Designing a minibinder for a Pseudobacteroides cellulosolvens effector binding protein

The starting design is a 68-residue minibinder that lays two helices against its target, a transcription activator effector binding protein from Pseudobacteroides cellulosolvens. All structures and binding changes here are a computer's predictions, not laboratory observations.

Target sequence: MQFLLESKKNELEKMIYDGLCMLKRIEETQRFSMDLSSNFNTFSIKALPLYRVDGEVSDFATVEEYENVIDIIYSNNADMLSQIMRYISFDINGINGTKMIIVDAVDEKEDNGVFLQYPKCFYTVREEVQPPKERSDLMAIMHKLSYEYANEKGLRLLGEAFAIIRLITYKANETKSYMEIFIPFE

Starting design: SKELLLDHEDKAWNIIMSFLIGLKALVNDPDSTEEDKEELREKYYEIVREQVEEFLKEMKEEEEEEEQ

In silico complex, binder last:
């Protein structure tokens, strides 16, 4: 009897945990829906959420690198798209390179680990068709608009940008991704 | 060249995003058992592996052509 009661208790604790995770996902969806409404194709100022970096891939030279990214994200049982971020390095002349960063949003820094902390970013929400048939010009457009906005405000860009896909939609037989783009400045 | 490198990085990103979108749809299918989902996941990984191998071959060929 005691083993059956402990087993039932463990089952209930898991159900409560799963329910709390689902609630967090719903709240994040509601937040993003409001930010999409307010920031689609326009800039505002927002802090990057505090992220722990759990991995990165930059050269994509082997099948193993692709498989490792997928395995990490799949095994975490989280919202898979929110755990992967595109990092873009740039300067005044254009885009210098990109990489993928595997991240987890946290409430506070832990004693160990690598964290992204950027309290001042230009923030916008953008869309892309998925999969794109051609190389997207979104990075070139964002590069131009970011410098124009920074110059208008008298601010200096740090040469980094972060893109996170938050929503996938089907519309008229077309898949679109909606992403948050953060561009740190000082 | 920098333009070729950025093009390859963009294609790599699109492969990963396409795979994650498909995998998310698989995980969320209410009509499948967990055993069915695992079998389909393994087959899906095989398809992605083939696409990545083809992409890496094409990427290498493009890099060699640029060096000429």
């Amino acid at each position: 009897m005691q083993f059956l009661l402990e087993s039932k208790k463990n089952e209930l604790e898991k159900m409560i945990y799963d329910g709390l995770c689902m609630l967090k996902r719903i709240e994040e969806t509601q937040r993003f829906s409001m930010d999409l409404s307010s920031n689609f194709n326009t800039f505002s100022i927002k802090a990057l959420p505090l992220y722990r970096v759990d991995g990165e891939v930059s050269d994509f030279a082997t099948v193993e690198e692709y498989e490792n990214v997928i395995d990490i994200i799949y095994s975490n049982n989280a919202d898979m798209l929110s755990q992967i971020m595109r990092y873009i390095s740039f300067d005044i002349n254009g885009i210098n390179g990109t990489k993928m960063i595997i991240v987890d949003a946290v409430d506070e820094k832990e004693d160990n680990g690598v964290f992204l902390q950027y309290p001042k970013c230009f923030y916008t929400v953008r869309e892309e068709v998925q999969p794109p048939k051609e190389r997207s010009d979104l990075m070139a457009i964002m590069h131009k608009l970011s410098y124009e906005y920074a110059n208008e405000k008298g601010l200096r860009l740090l040469g980094e940008a972060f893109a996170i896909i938050r929503l996938i939609t089907y519309k008229a037989n077309e898949t679109k991704s909606y992403m948050e783009i953060f561009i740190p400045f000082e | 060249s920098k333009e070729l490198l950025l093009d390859h990085e963009d294609k790599a990103w699109n492969i990963i995003m396409s795979f994650l979108i498909g995998l998310k749809a698989l995980v969320n299918d209410p009509d499948s058992t967990e055993e069915d989902k695992e079998e389909l996941r393994e087959k899906y990984y095989e398809i992605v592996r083939e696409q990545v191998e083809e992409f890496l071959k094409e990427m290498k060929e493009e890099e060699e052509e640029e060096e000429q």

The binder's first helix crosses the target's strands, where binder D10 forms a salt bridge with target R86 and binder W13 lies among mostly nonpolar side chains. Both helices meet the target helix bearing Y66, I70 and Y74. Each design below is compared with the working design, the best so far, and its replacements are carried forward only if it does better.

1. If K2R and V27I go into the binder, is the complex more or less stable? About equally stable, by prediction. Arginine keeps lysine's charge and its hydrogen bond to target N96, while I27 trades target M80 for Y74. Both replacements preserve the chemistry, and the start remains the working design.

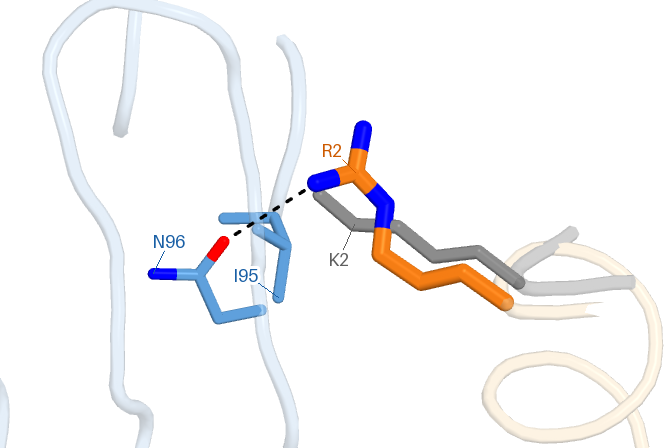
K2R beside target I95 and N96, with the old side chain gray, the new one orange and target residues blue. Here and below, any dashes link polar atoms that lie close in one sampled model; a bond that most other predictions lack is treated as absent in the text.

2. Claim: a design with D10L and V27I binds about as well as the working design. True or false? False; it is predicted to bind worse. Leucine meets target R135 and S136 but cannot make the salt bridge to target R86. Since V27I was tolerated before, the lost charge pair is the likelier cause.

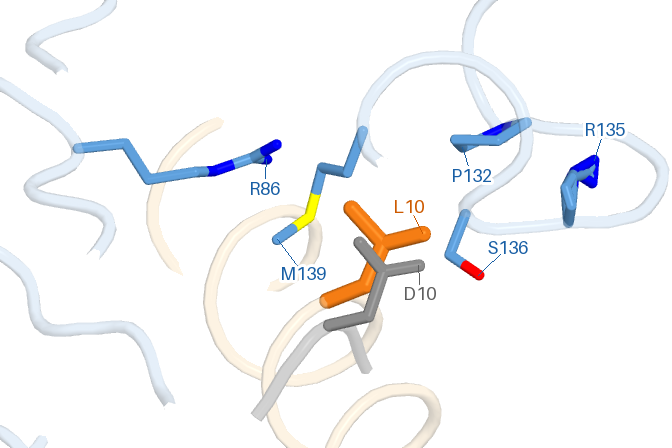
D10L with target R86, R135 and S136.

3. True or false: L6E, V52A and E53R cost the binder some binding. True, predicted binding falls. E6 pairs with target R135 but abandons leucine's contact with target I95 and G97. A52 loses target V63, which R53 now touches. The new salt bridge apparently does not make up for what is lost.

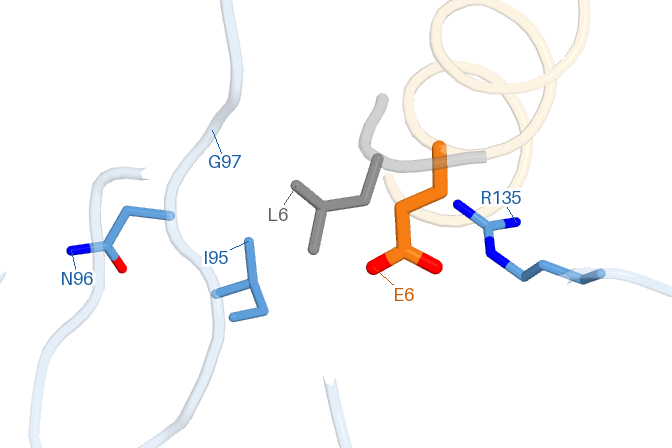
L6E with target I95, G97 and R135.

4. Do E3R and E9D make the complex more or less stable? Predicted stability is about the same. The shorter D9 still hydrogen-bonds to target T98, though no longer to its backbone. R3 brings a like charge near target R135, while binder D7 gains a salt bridge to that arginine, so the effects may cancel.

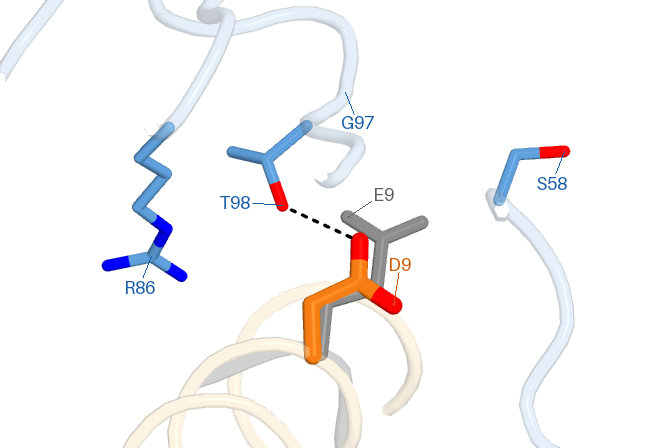
E9D with target G97 and T98.

5. Suppose a design with K2A, E9P and I15L is said to match the working design. Is that true? No; it is predicted to bind far worse, and the model cannot place it reliably. Neither alanine nor proline could keep the side-chain hydrogen bonds to target N96 and T98. Proline also lacks the backbone NH that a helix needs, making it the main suspect.

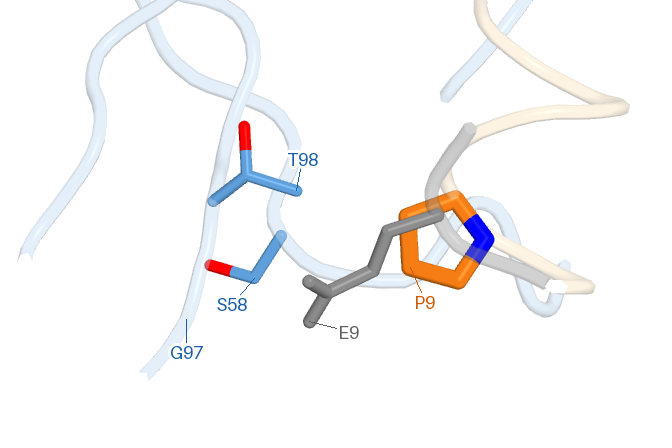
E9P with target S58, G97 and T98.

6. Is it true that W13T and R41K sacrifice binding? Yes, the prediction is weaker. K41 still rests against target Y74, but T13 keeps only target R86 and M100, losing I84, M85 and I165. Binder E9 also loses a hydrogen bond to target T98. Threonine is probably too short to serve this pocket.

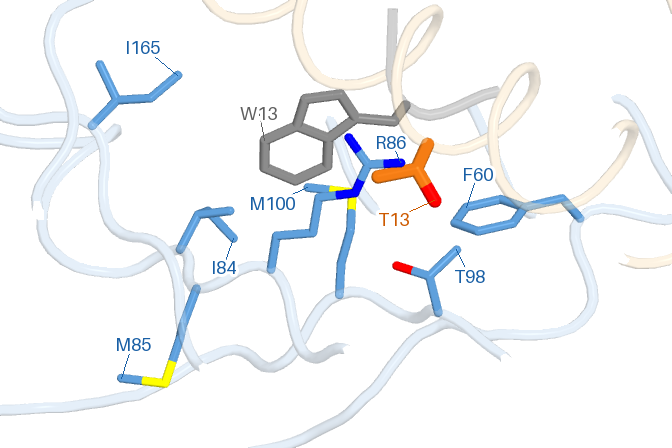
W13T with target I84, M85, R86, M100 and I165.

7. With L6P, I15A and Y45W, is the complex more or less stable? Far less stable, the model predicts, and its pose is uncertain. The original side chains touch target I95, Y66 and I70 respectively, and binder Y45 hydrogen-bonds to target D71. Proline may distort the first helix, though any of the three could contribute.

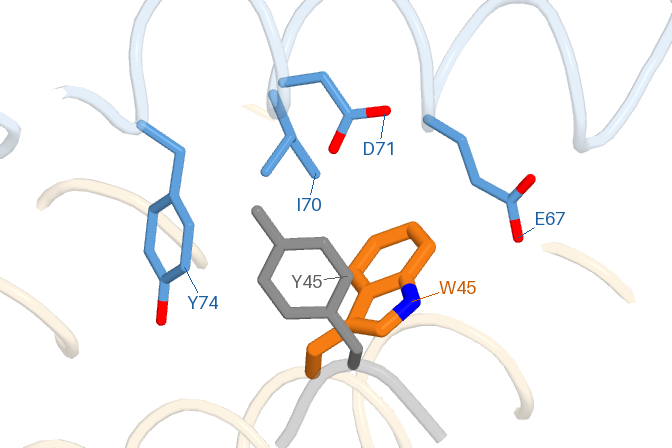
Y45W with target I70, D71 and Y74.

8. Claim: D10A with I21K leaves binding about unchanged. True or false? False; computed binding is worse. Alanine gives up the salt bridge to target R86. K21 hydrogen-bonds to the backbone of target I168 but loses target Q130. As with D10L, removing the acid accompanies a decline, although lysine may share the blame.

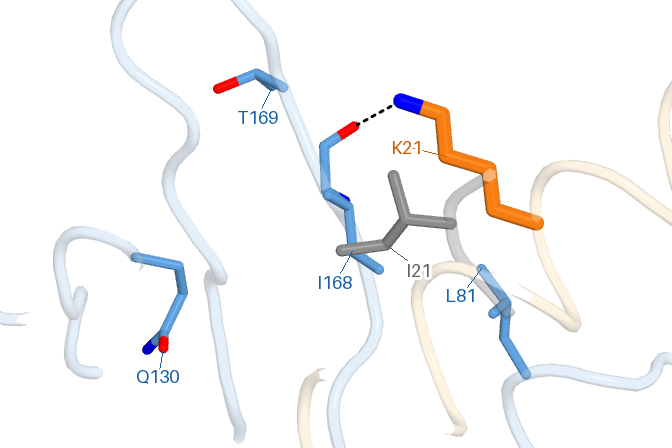
I21K with target Q130 and I168.

9. True or false: E9D, I16P and M59A take away binding. True, the predicted loss is large, with no dependable placement on the target. E9D was tolerated earlier, and binder M59 only grazes target F60. That points to proline, which likely disrupts the helix just where I16 lies against target Y66, I70 and M100.

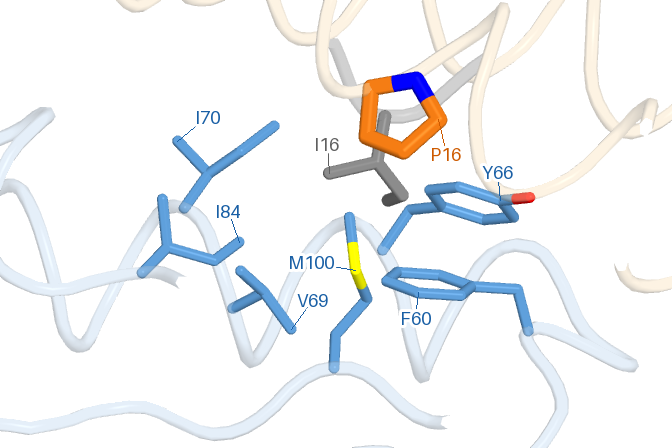
I16P with target Y66, I70 and M100.

10. Would D7W, M17F and R41F leave the complex more or less stable? Less stable, as modelled. W7 leans on target R135, F17 reaches target L81 and I168 as well as I165, and F41 stays against target Y74. Binder Y45 loses its hydrogen bond to target D71; otherwise the contacts do little to explain the decline.

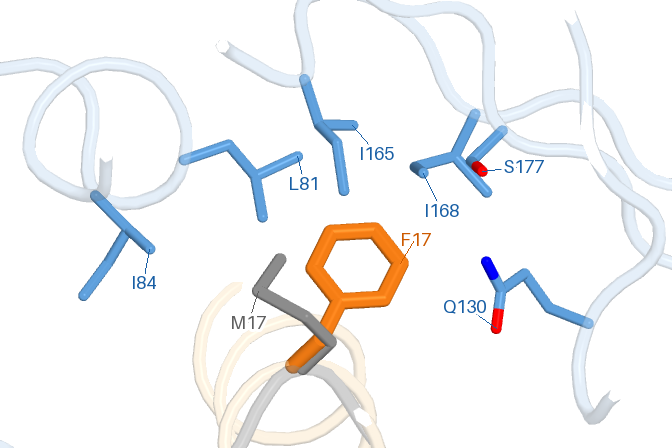
M17F with target L81, I165 and I168.

11. Is it true that a design with D10V and I21V binds much like the working design? No; its predicted binding is far worse, and no trustworthy pose emerges. Valine cannot pair with target R86 and offers less reach toward target Q130 and I168. It also favors helices poorly, which may compound the loss.

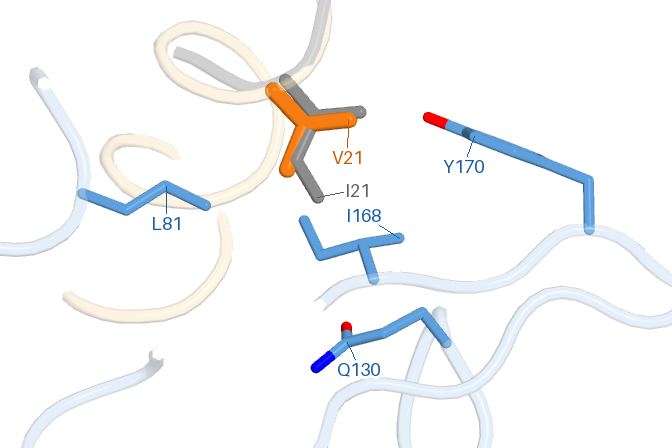
I21V with target Q130 and I168.

12. True or false: D7K, A12G and R49F cost binding. False; predicted binding improves greatly. F49 gives up the salt bridge with target E67 but lies against that residue, V63 and I70, plausibly covering nonpolar surface better than arginine. K7 makes no lasting contact, and G12 only brushes target F60 and Y66. No replacement is isolated, and all three enter the working design.

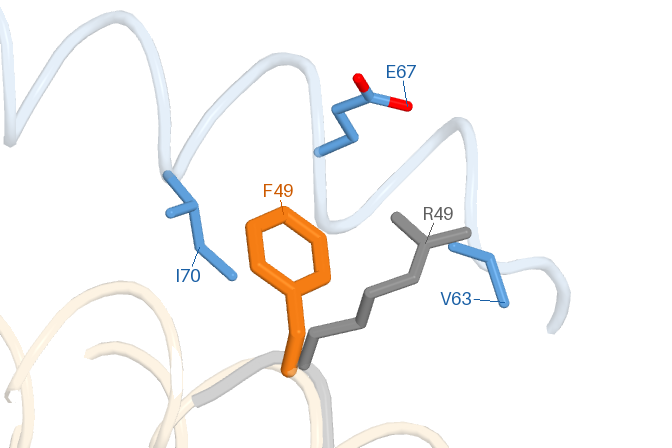
R49F with target V63, E67 and I70.

13. If N14L, L23I and L56V go in, is the complex more or less stable? Far less stable, by prediction. L14 finds no steady partner, I23 slips back from target Y74, and V56 keeps target A61, T62 and V63 while adding Y66. Isoleucine and valine branch close to the backbone and may fit these helices poorly, but the contacts hardly explain so large a drop.

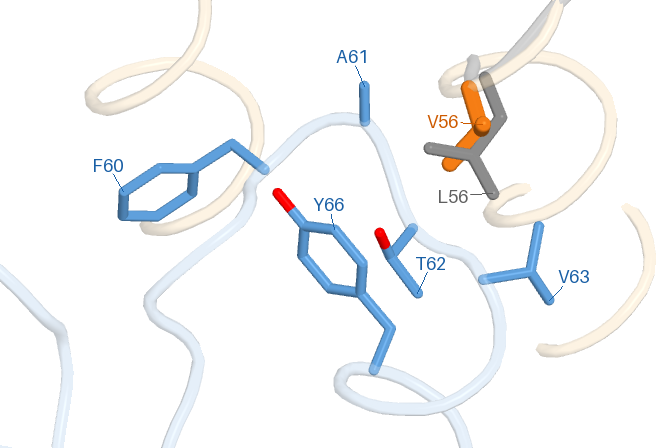
L56V with target A61, T62, V63 and Y66, the old binder laid onto the new pose.

14. Claim: a design with S18Y and L56N binds about as well as the working design. True or false? True, according to the model. Y18 finds target P131 and P132, while N56 lets go of target A61, T62 and V63. Either the gain offsets the loss or those leucine contacts matter little. The working design stays.

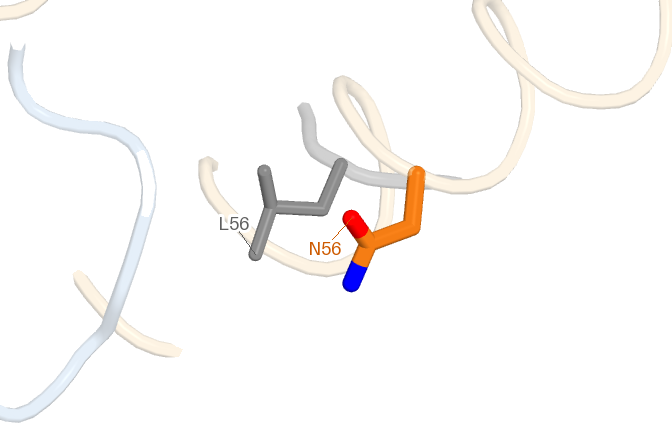
L56N, with the old binder laid onto the new pose and no target residue near enough to draw.

15. Is it true that L20T and E42R weaken binding? No; predicted binding is retained, though not improved. T20 touches target L81 instead of I73, and R42 has no consistent contact where glutamate only skimmed target Y74. Position 20 apparently does not need leucine's bulk.

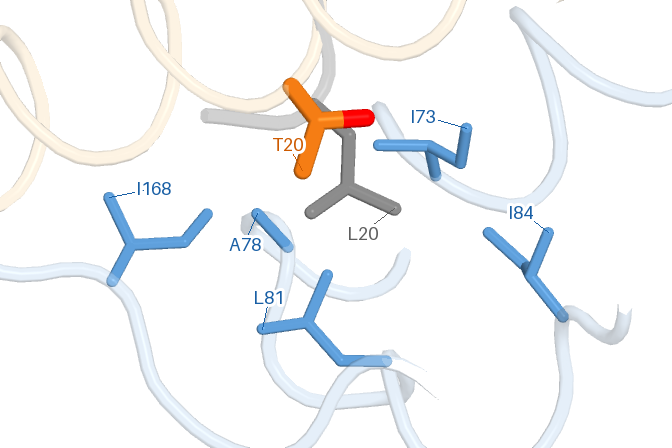
L20T with target I73 and L81.

16. Do W13Q, K24Y and M59F make the complex more or less stable? About equally stable in the model. Q13 loses target I84 and M85 but hydrogen-bonds to target R86 and T98, which threonine did not do. Y24 extends from target L81 to M80, I168 and Y170, while F59 leaves target A61. These gains may balance the missing tryptophan, and nothing is carried forward.

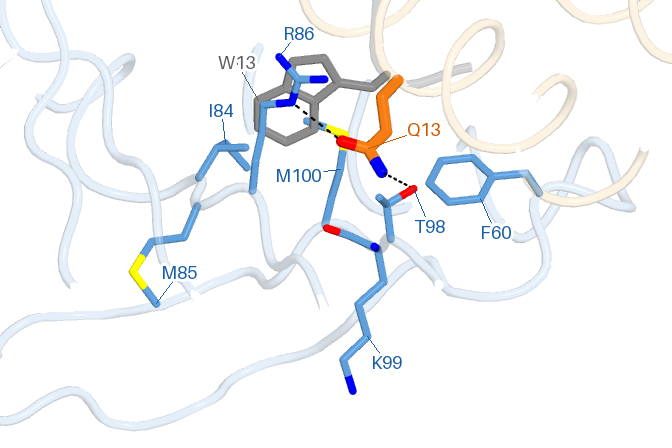
W13Q with target F60, R86, T98 and M100.

17. Claim: L20A with K24H leaves binding about where it is. True or false? False; this design is predicted to bind better. A20 still touches target I73. H24 keeps target L81, adds A78 and Y170, and hydrogen-bonds to that tyrosine. A compact polar ring seems to suit this site, perhaps helped by its smaller neighbor. Both replacements join the working design.

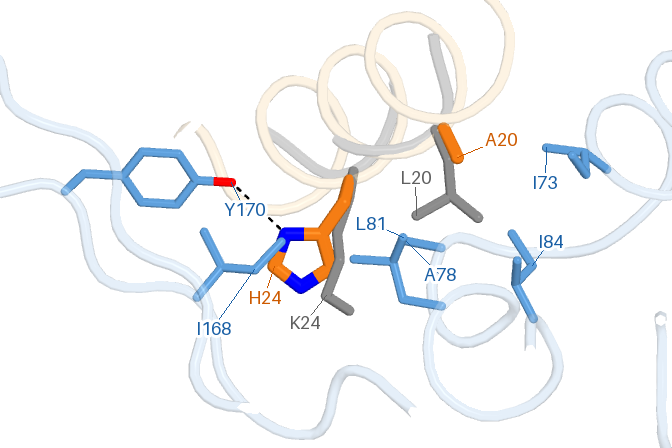
K24H and L20A with target I73, A78, L81 and Y170.

18. True or false: F19W and F49R cost the binder some binding. True, the predicted loss is large. W19 fails to hold phenylalanine's contacts with target I70, I73 and Y74. R49 restores the salt bridge to target E67 but leaves target I70. Uncovering that nonpolar patch is a plausible cause, though the two effects cannot be separated.

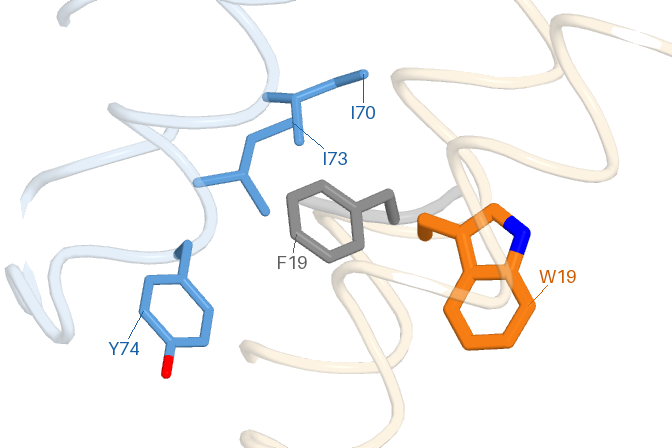
F19W with target I70, I73 and Y74.

The best design overall is design 17, carrying D7K, A12G, L20A, K24H and R49F. It is predicted to bind far better than the start, with a confidently modelled interface.

Final design: SKELLLKHEDKGWNIIMSFAIGLHALVNDPDSTEEDKEELREKYYEIVFEQVEEFLKEMKEEEEEEEQ

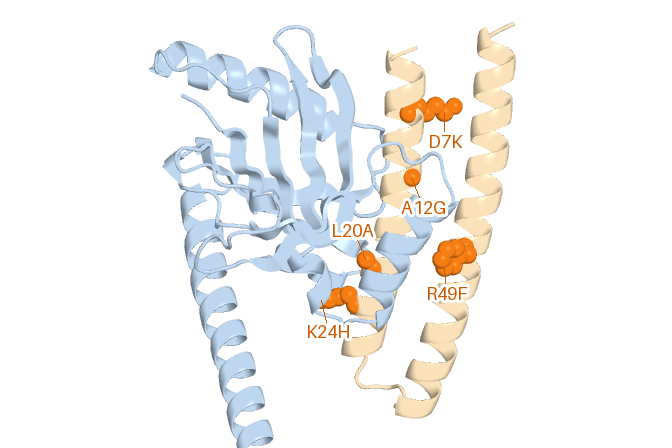
The whole final complex, with the target pale blue, the binder pale orange and side chains that differ from the start as orange spheres.

What, then, does this target want? The predictions favor nonpolar cover for its Y66, I70, I73 and Y74, supplied by binder I16, F19, L23 and F49, with Y45 adding a hydrogen bond to target D71. Along the target's strands, they favor leucine at binder position 6, an acid at 9 for target T98, and aspartate at 10 for target R86. Position 13 suits tryptophan, or possibly a glutamine long enough to make hydrogen bonds. Near target L81 and Y170, they favor I21 with a small residue at 20 and histidine at 24.

The predictions argue against proline in the first helix, removing the charge at position 10, threonine at 13, and tryptophan at 19 together with arginine at 49. Because replacements were tried in groups, each preference remains an inference, and a new salt bridge or extra contact alone is no assurance of better predicted binding.